# A nanobody against a DUF3168 protein from Holdemanella

An aspartate on a helix stands out at this site on the DUF3168 domain-containing protein from Holdemanella: both CDR1 and CDR3 of the starting nanobody reach it. All structures here are computed, and each effect on binding comes from a calculation rather than an experiment.

Target sequence: MISESIYELLGQALDKKYDTYYLDQAPDDADCPYIQMYSIYDSPSQFKDCESGSFNLDVHVWHYRLDKRKEVANIMDDILRIAKQLKIEGHSVMCLCDGRRILVDNSTSTTYLHGVITLNFKYI

Starting nanobody: QVQLVESGGGLVQAGGSLRLSCAASGFTLSPKRSAWYRQAPGKEREWVAAIKLRDGSTKYADSVKGRFTISRDNAKNTVYLQMNSLKPEDTAVYYCYVRGFLNYWGQGTQVTVSA

Numbering runs sequentially along each chain, without an antibody scheme. The aspartate is target D15. Beside it, nanobody F101 nestles among target Y7, Y21, Y22, M37 and their neighbours, while CDR2 faces an acidic target loop carrying D29 and D31.

Every change is made in the nanobody. The template is the best design so far, initially the starting sequence, and only an improvement replaces it.

## CDR2 and the neighbouring CDR1

Q: K52L replaces a lysine that forms a salt bridge with target D29, hydrogen-bonds to its backbone and rests against target D31. Is this a predicted downgrade from the template?

A: Yes, a large one. No reliable bound arrangement emerges. Leucine offers neither charge nor side-chain hydrogen bonds, which probably suits the acidic loop poorly.

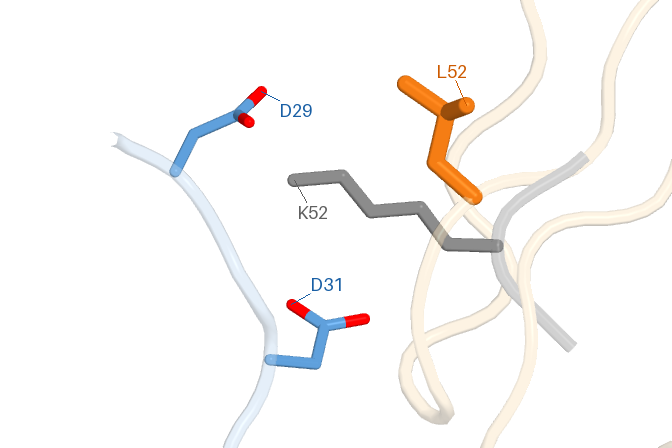
K52L is laid onto the template's pose near target D29 and D31, with the old side chain gray, the new one orange and target residues blue. Here and below, any dashes link polar atoms that lie close in one sampled model; the text counts only contacts that most of the models share.

Q: Nanobody R54 lies against target D31 and C32 and hydrogen-bonds to the backbone of target C32 and P33. Does predicted binding survive R54N intact?

A: No, it weakens sharply. The nanobody's placement becomes uncertain. Asparagine may lack the reach and charge this position needs.

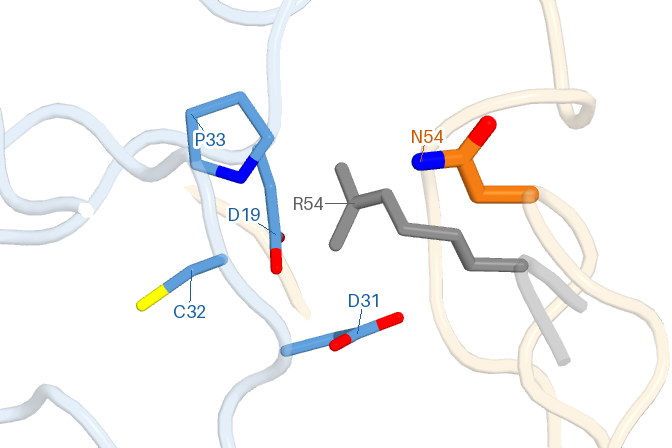
R54N is shown with target D19, D31, C32 and P33.

Q: K52N shortens and neutralizes the side chain paired with target D29. Is the effect on computed affinity positive, negative, or null?

A: Negative. The asparagine hydrogen-bonds to target D31, while nanobody R33 and R99 gain salt bridges to the loop but lose other contacts. These gains apparently cannot replace the lysine's hold on target D29.

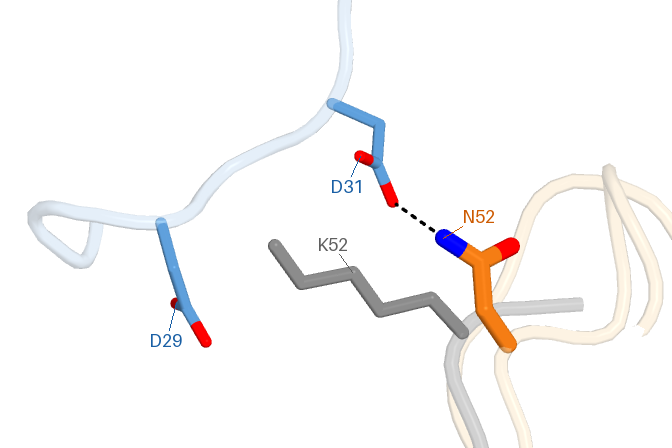
K52N appears beside target D29 and D31.

Q: In CDR1, P31D replaces a proline resting on target Y18. Should we expect a downgrade?

A: Yes, a severe one. There is no dependable model of the complex to explain it. Proline's rigidity may matter, or an added negative charge may be unwelcome at this acidic site.

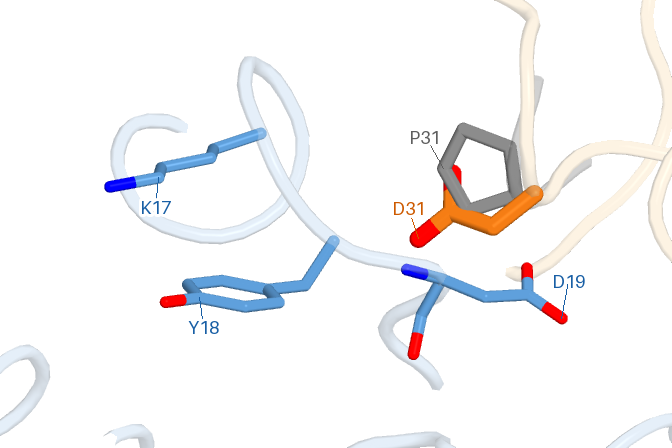
P31D is overlaid on the template's pose near target K17, Y18 and D19.

Q: R54W puts tryptophan where arginine contacts target D31, C32 and P33. Does modelled binding survive intact?

A: No, it weakens greatly. The complex cannot be modelled with confidence, but bulk alone seems no substitute for arginine.

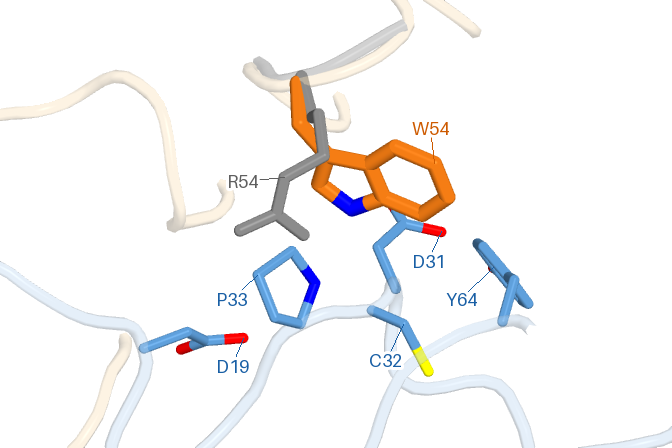
R54W is laid onto the template's pose among target D19, D31, C32, P33 and Y64.

Q: R54Y exchanges the same backbone-binding arginine for tyrosine. Is the predicted effect positive, negative, or null?

A: Strongly negative, again without a trustworthy pose. Asparagine, tryptophan and tyrosine can all donate a hydrogen bond, so arginine's charge and flexible reach are likely what count.

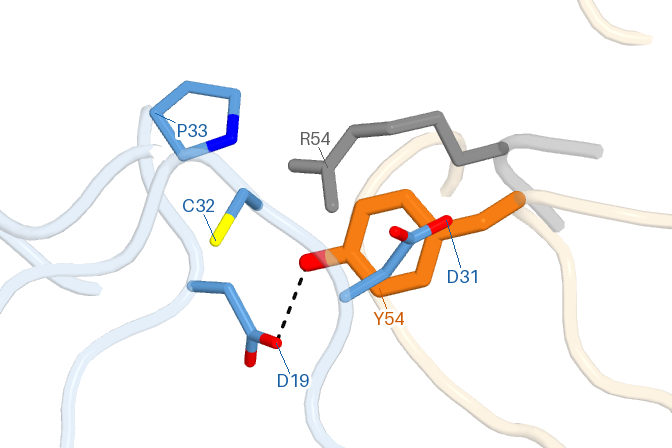
R54Y is drawn with target D19, D31, C32 and P33.

Q: K52R keeps a positive charge where lysine meets target D29 and D31. Is it a computed downgrade?

A: Yes, a downgrade. The binding geometry is uncertain. Charge alone appears insufficient, and the larger tip may fit poorly in this template.

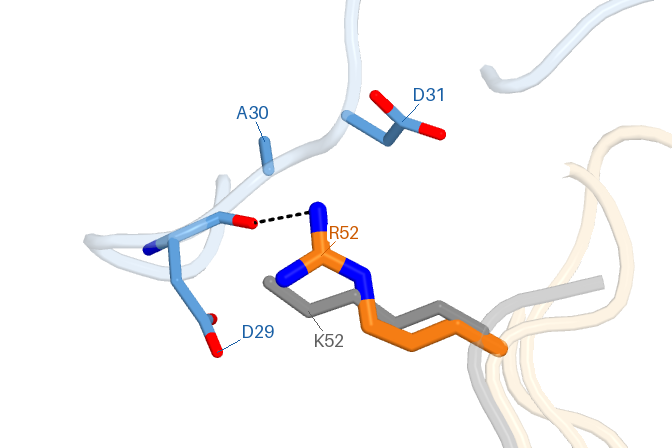
K52R is shown near target D29, A30 and D31.

## The target helix and the acidic loop

Q: L102F+Y104W alters CDR3, where the leucine touches target Q12 and the tyrosine hydrogen-bonds to target D15. Does predicted binding survive intact?

A: No, it falls steeply. No convincing pose is found. Larger rings may crowd the helix, though neither change can be blamed individually.

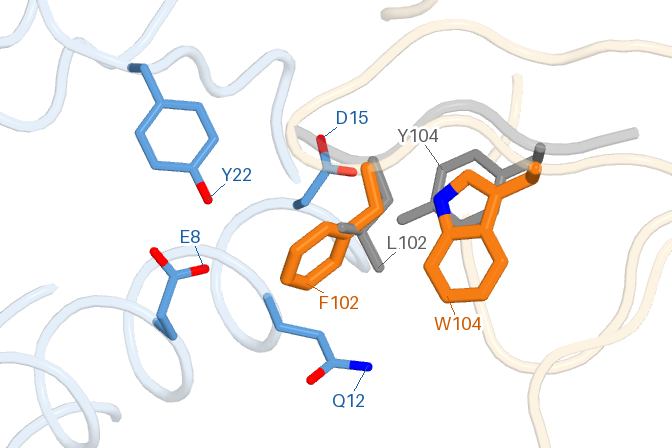
L102F+Y104W appears with target E8, Q12, D15 and Y22.

Q: L53G removes a CDR2 side chain that has no consistent target contact. Is the effect on computed affinity positive, negative, or null?

A: Positive, and L53G enters the template. Glycine only grazes target D31, but nanobody R54 gains a backbone hydrogen bond to that residue. Nanobody R99 gains a hydrogen bond to target Y21 and a salt bridge with target D29, while nanobody R33 loses contacts with target P27 and D29. Glycine's flexibility may let the loops settle differently.

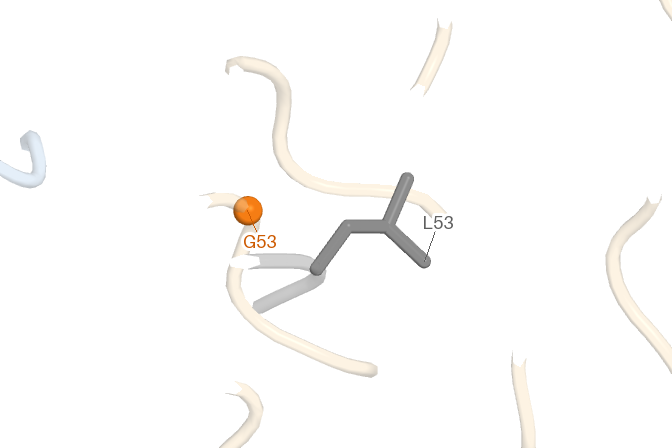
L53G is shown with no target residue close enough to draw.

Q: Y104K replaces the tyrosine that hydrogen-bonds to target D15. Should it count as a predicted downgrade?

A: No, an upgrade, and the template now carries L53G+Y104K. Lysine forms a salt bridge with target D15, probably a better match for the carboxylate than a neutral hydroxyl.

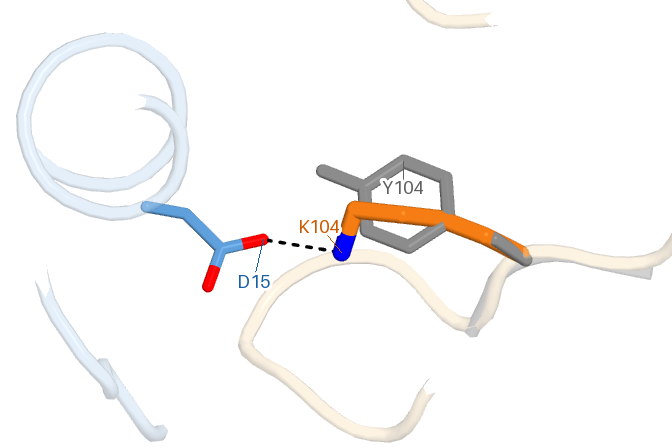
Y104K is drawn beside target D15.

## Around target D15 and K16

Q: K32R+G53Y replaces a lysine that pairs with target D15 and bonds to the backbone of target D15 and Y18, along with the glycine near target D31. Does modelled binding survive intact?

A: No, it weakens greatly. Arginine keeps those polar contacts and leans on target D19. The tyrosine gains a backbone hydrogen bond to target D31, while nanobody D55 loses its own. Losing glycine may distort CDR2, but the changes are not separated.

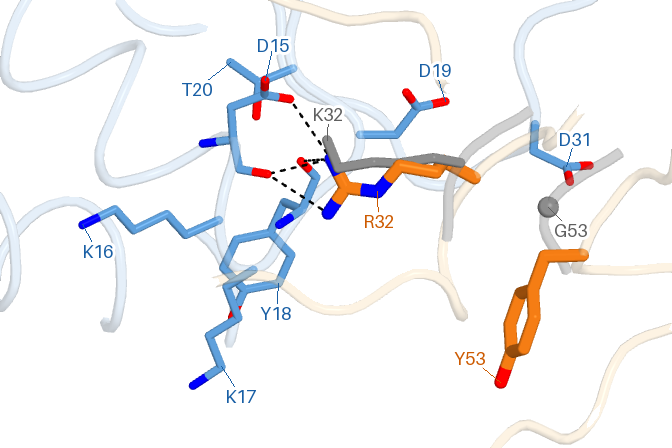
K32R+G53Y is shown with target D15 through T20 and D31.

Q: G26K+K32H changes a glycine that brushes target K16 and the lysine paired with target D15. Is the predicted effect positive, negative, or null?

A: Essentially null, so neither is kept. The new lysine still only brushes target K16. Histidine loses the salt bridge but stays against target D15 and hydrogen-bonds to target D19, which may compensate.

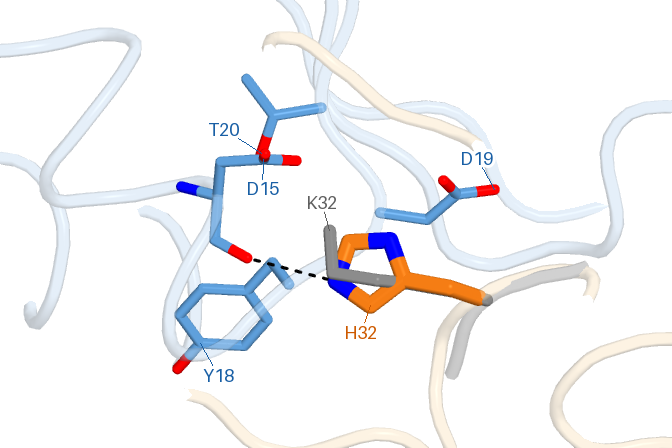
K32H appears with target D15, Y18, D19 and T20.

Q: Nanobody L102 rests on target Q12 and, in this template, makes a backbone hydrogen bond to target D15. Is L102R a computed downgrade?

A: No, essentially a lateral move, and the template stands. Arginine keeps both contacts and adds a salt bridge with target E8. The cost of drawing those charges out of water may cancel the gain.

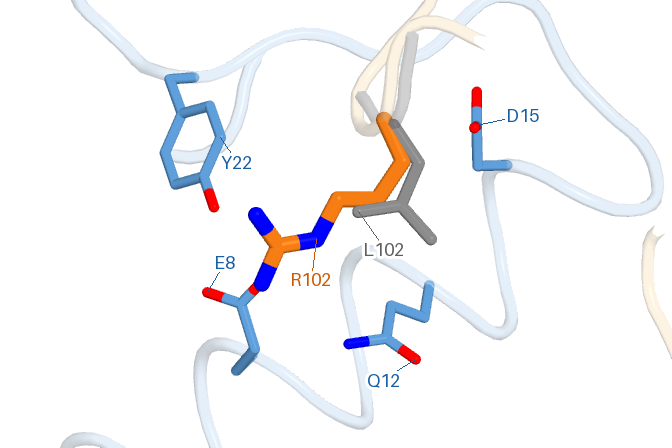
L102R is drawn with target E8, Q12, D15 and Y22.

Q: F27I removes an aromatic ring lying against target K16. Does predicted binding survive intact?

A: Yes, about intact, though the change is not carried forward. Isoleucine also lies against target K16, suggesting that a nonpolar surface is enough.

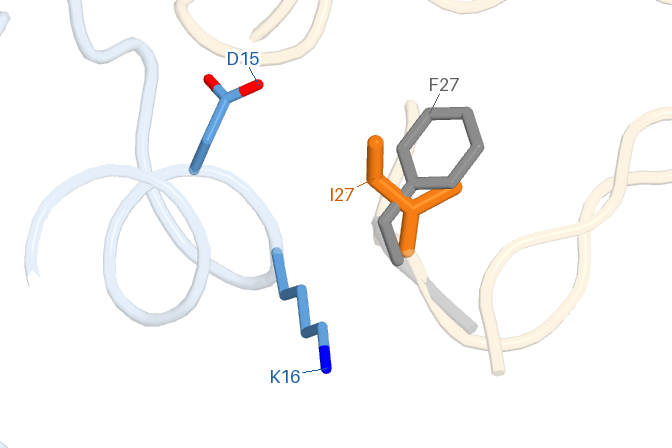
F27I is shown beside target D15 and K16.

## Loop shape across the interface

Q: G53F+R54W replaces the glycine near target D31 and an arginine that now touches target P33 and forms a salt bridge with target E71. Is the computed effect positive, negative, or null?

A: Strongly negative. Both new residues make backbone hydrogen bonds to target D31, and tryptophan contacts target H63, Y64, R65 and K68. However, the salt bridge disappears, as does nanobody D55's backbone bond to target D31. R54W alone fares badly in the starting template, but either change could contribute here.

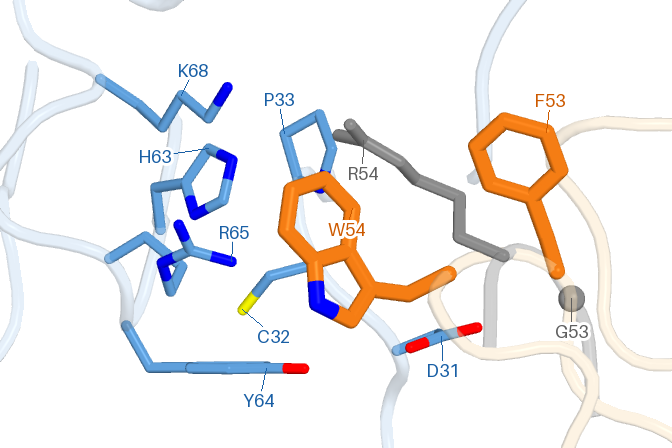
G53F+R54W appears among target D31, C32, P33, H63, Y64, R65 and K68.

Q: G100A adds a methyl group to a CDR3 glycine that skims target D15, T20 and Y21. Should we expect a downgrade?

A: Yes, a large one. Alanine still skims target D15 and T20, but nanobody F101 loses contact with target E8. Nanobody L102 and K52 also lose backbone hydrogen bonds with target D15 and D29, respectively. Glycine probably permits a close fit or backbone shape that alanine cannot match.

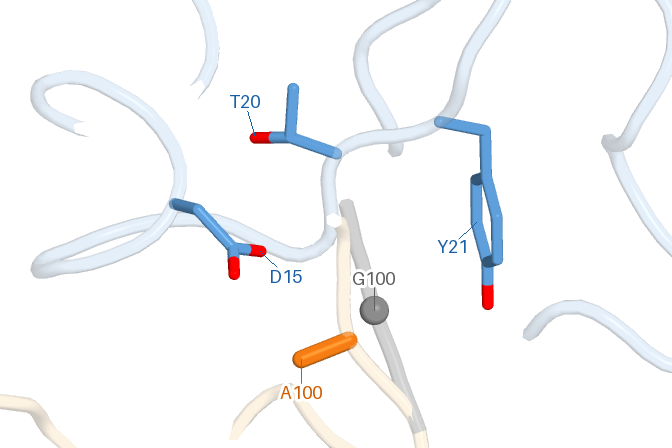
G100A is drawn with target D15, T20 and Y21.

Q: R33Y+K52R replaces an arginine that now hardly reaches target D29 and a lysine that rests on that aspartate and bonds to its backbone. Does predicted binding survive intact?

A: Yes, and it improves, so both changes are kept. The tyrosine makes only glancing contact with target D29. Nanobody R52 retains the backbone bond and gains packing and a salt bridge with target D31. Since K52R alone harms the starting template, its effect may depend on R33Y or the neighbouring L53G. Neither new change can take sole credit.

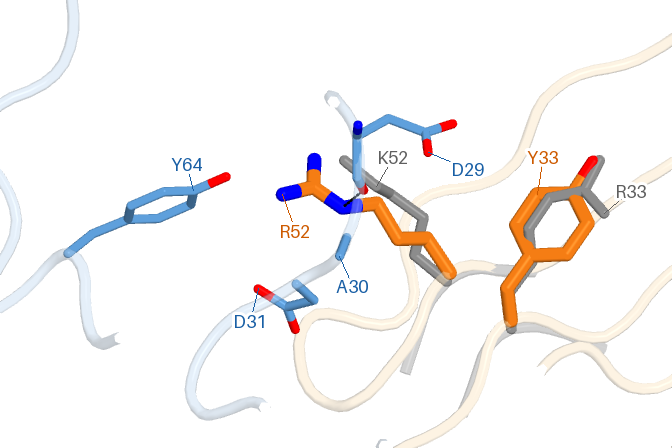
R33Y+K52R is shown with target D29, A30, D31 and Y64.

## What this target wants from a binder

The best design carries R33Y+K52R+L53G+Y104K. It ranks far above the start in predicted binding, and its interface is modelled with confidence.

Final nanobody: QVQLVESGGGLVQAGGSLRLSCAASGFTLSPKYSAWYRQAPGKEREWVAAIRGRDGSTKYADSVKGRFTISRDNAKNTVYLQMNSLKPEDTAVYYCYVRGFLNKWGQGTQVTVSA

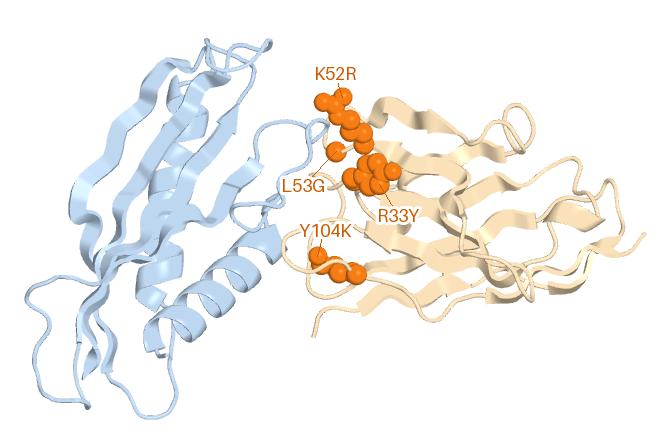
The whole final complex shows the target in pale blue and the nanobody in pale orange, with side chains that differ from the start as orange spheres.

The predictions favor long, positive side chains aimed at the target's acids: nanobody K104 at target D15, R54 at target E71, and R52 at the target loop bearing D29 and D31. Whether lysine or arginine suits position 52 appears to depend on its surroundings. They also favor glycine at nanobody positions 53 and 100, probably for loop shape, and proline over aspartate at 31. Nanobody F101 supplies broad aromatic packing and R99 bridges target Y21 and D29, though neither is varied, so their importance is inferred from contacts alone.

The nanobody is predicted to tolerate isoleucine at 27, arginine at 102, and lysine at 26 together with histidine at 32. The predictions argue against neutral replacements at 52 or 54 and even a methyl group at 100. Less certainly, because they appear only in paired changes, they disfavor aromatic rings at 53 and added aromatic bulk at 102 and 104.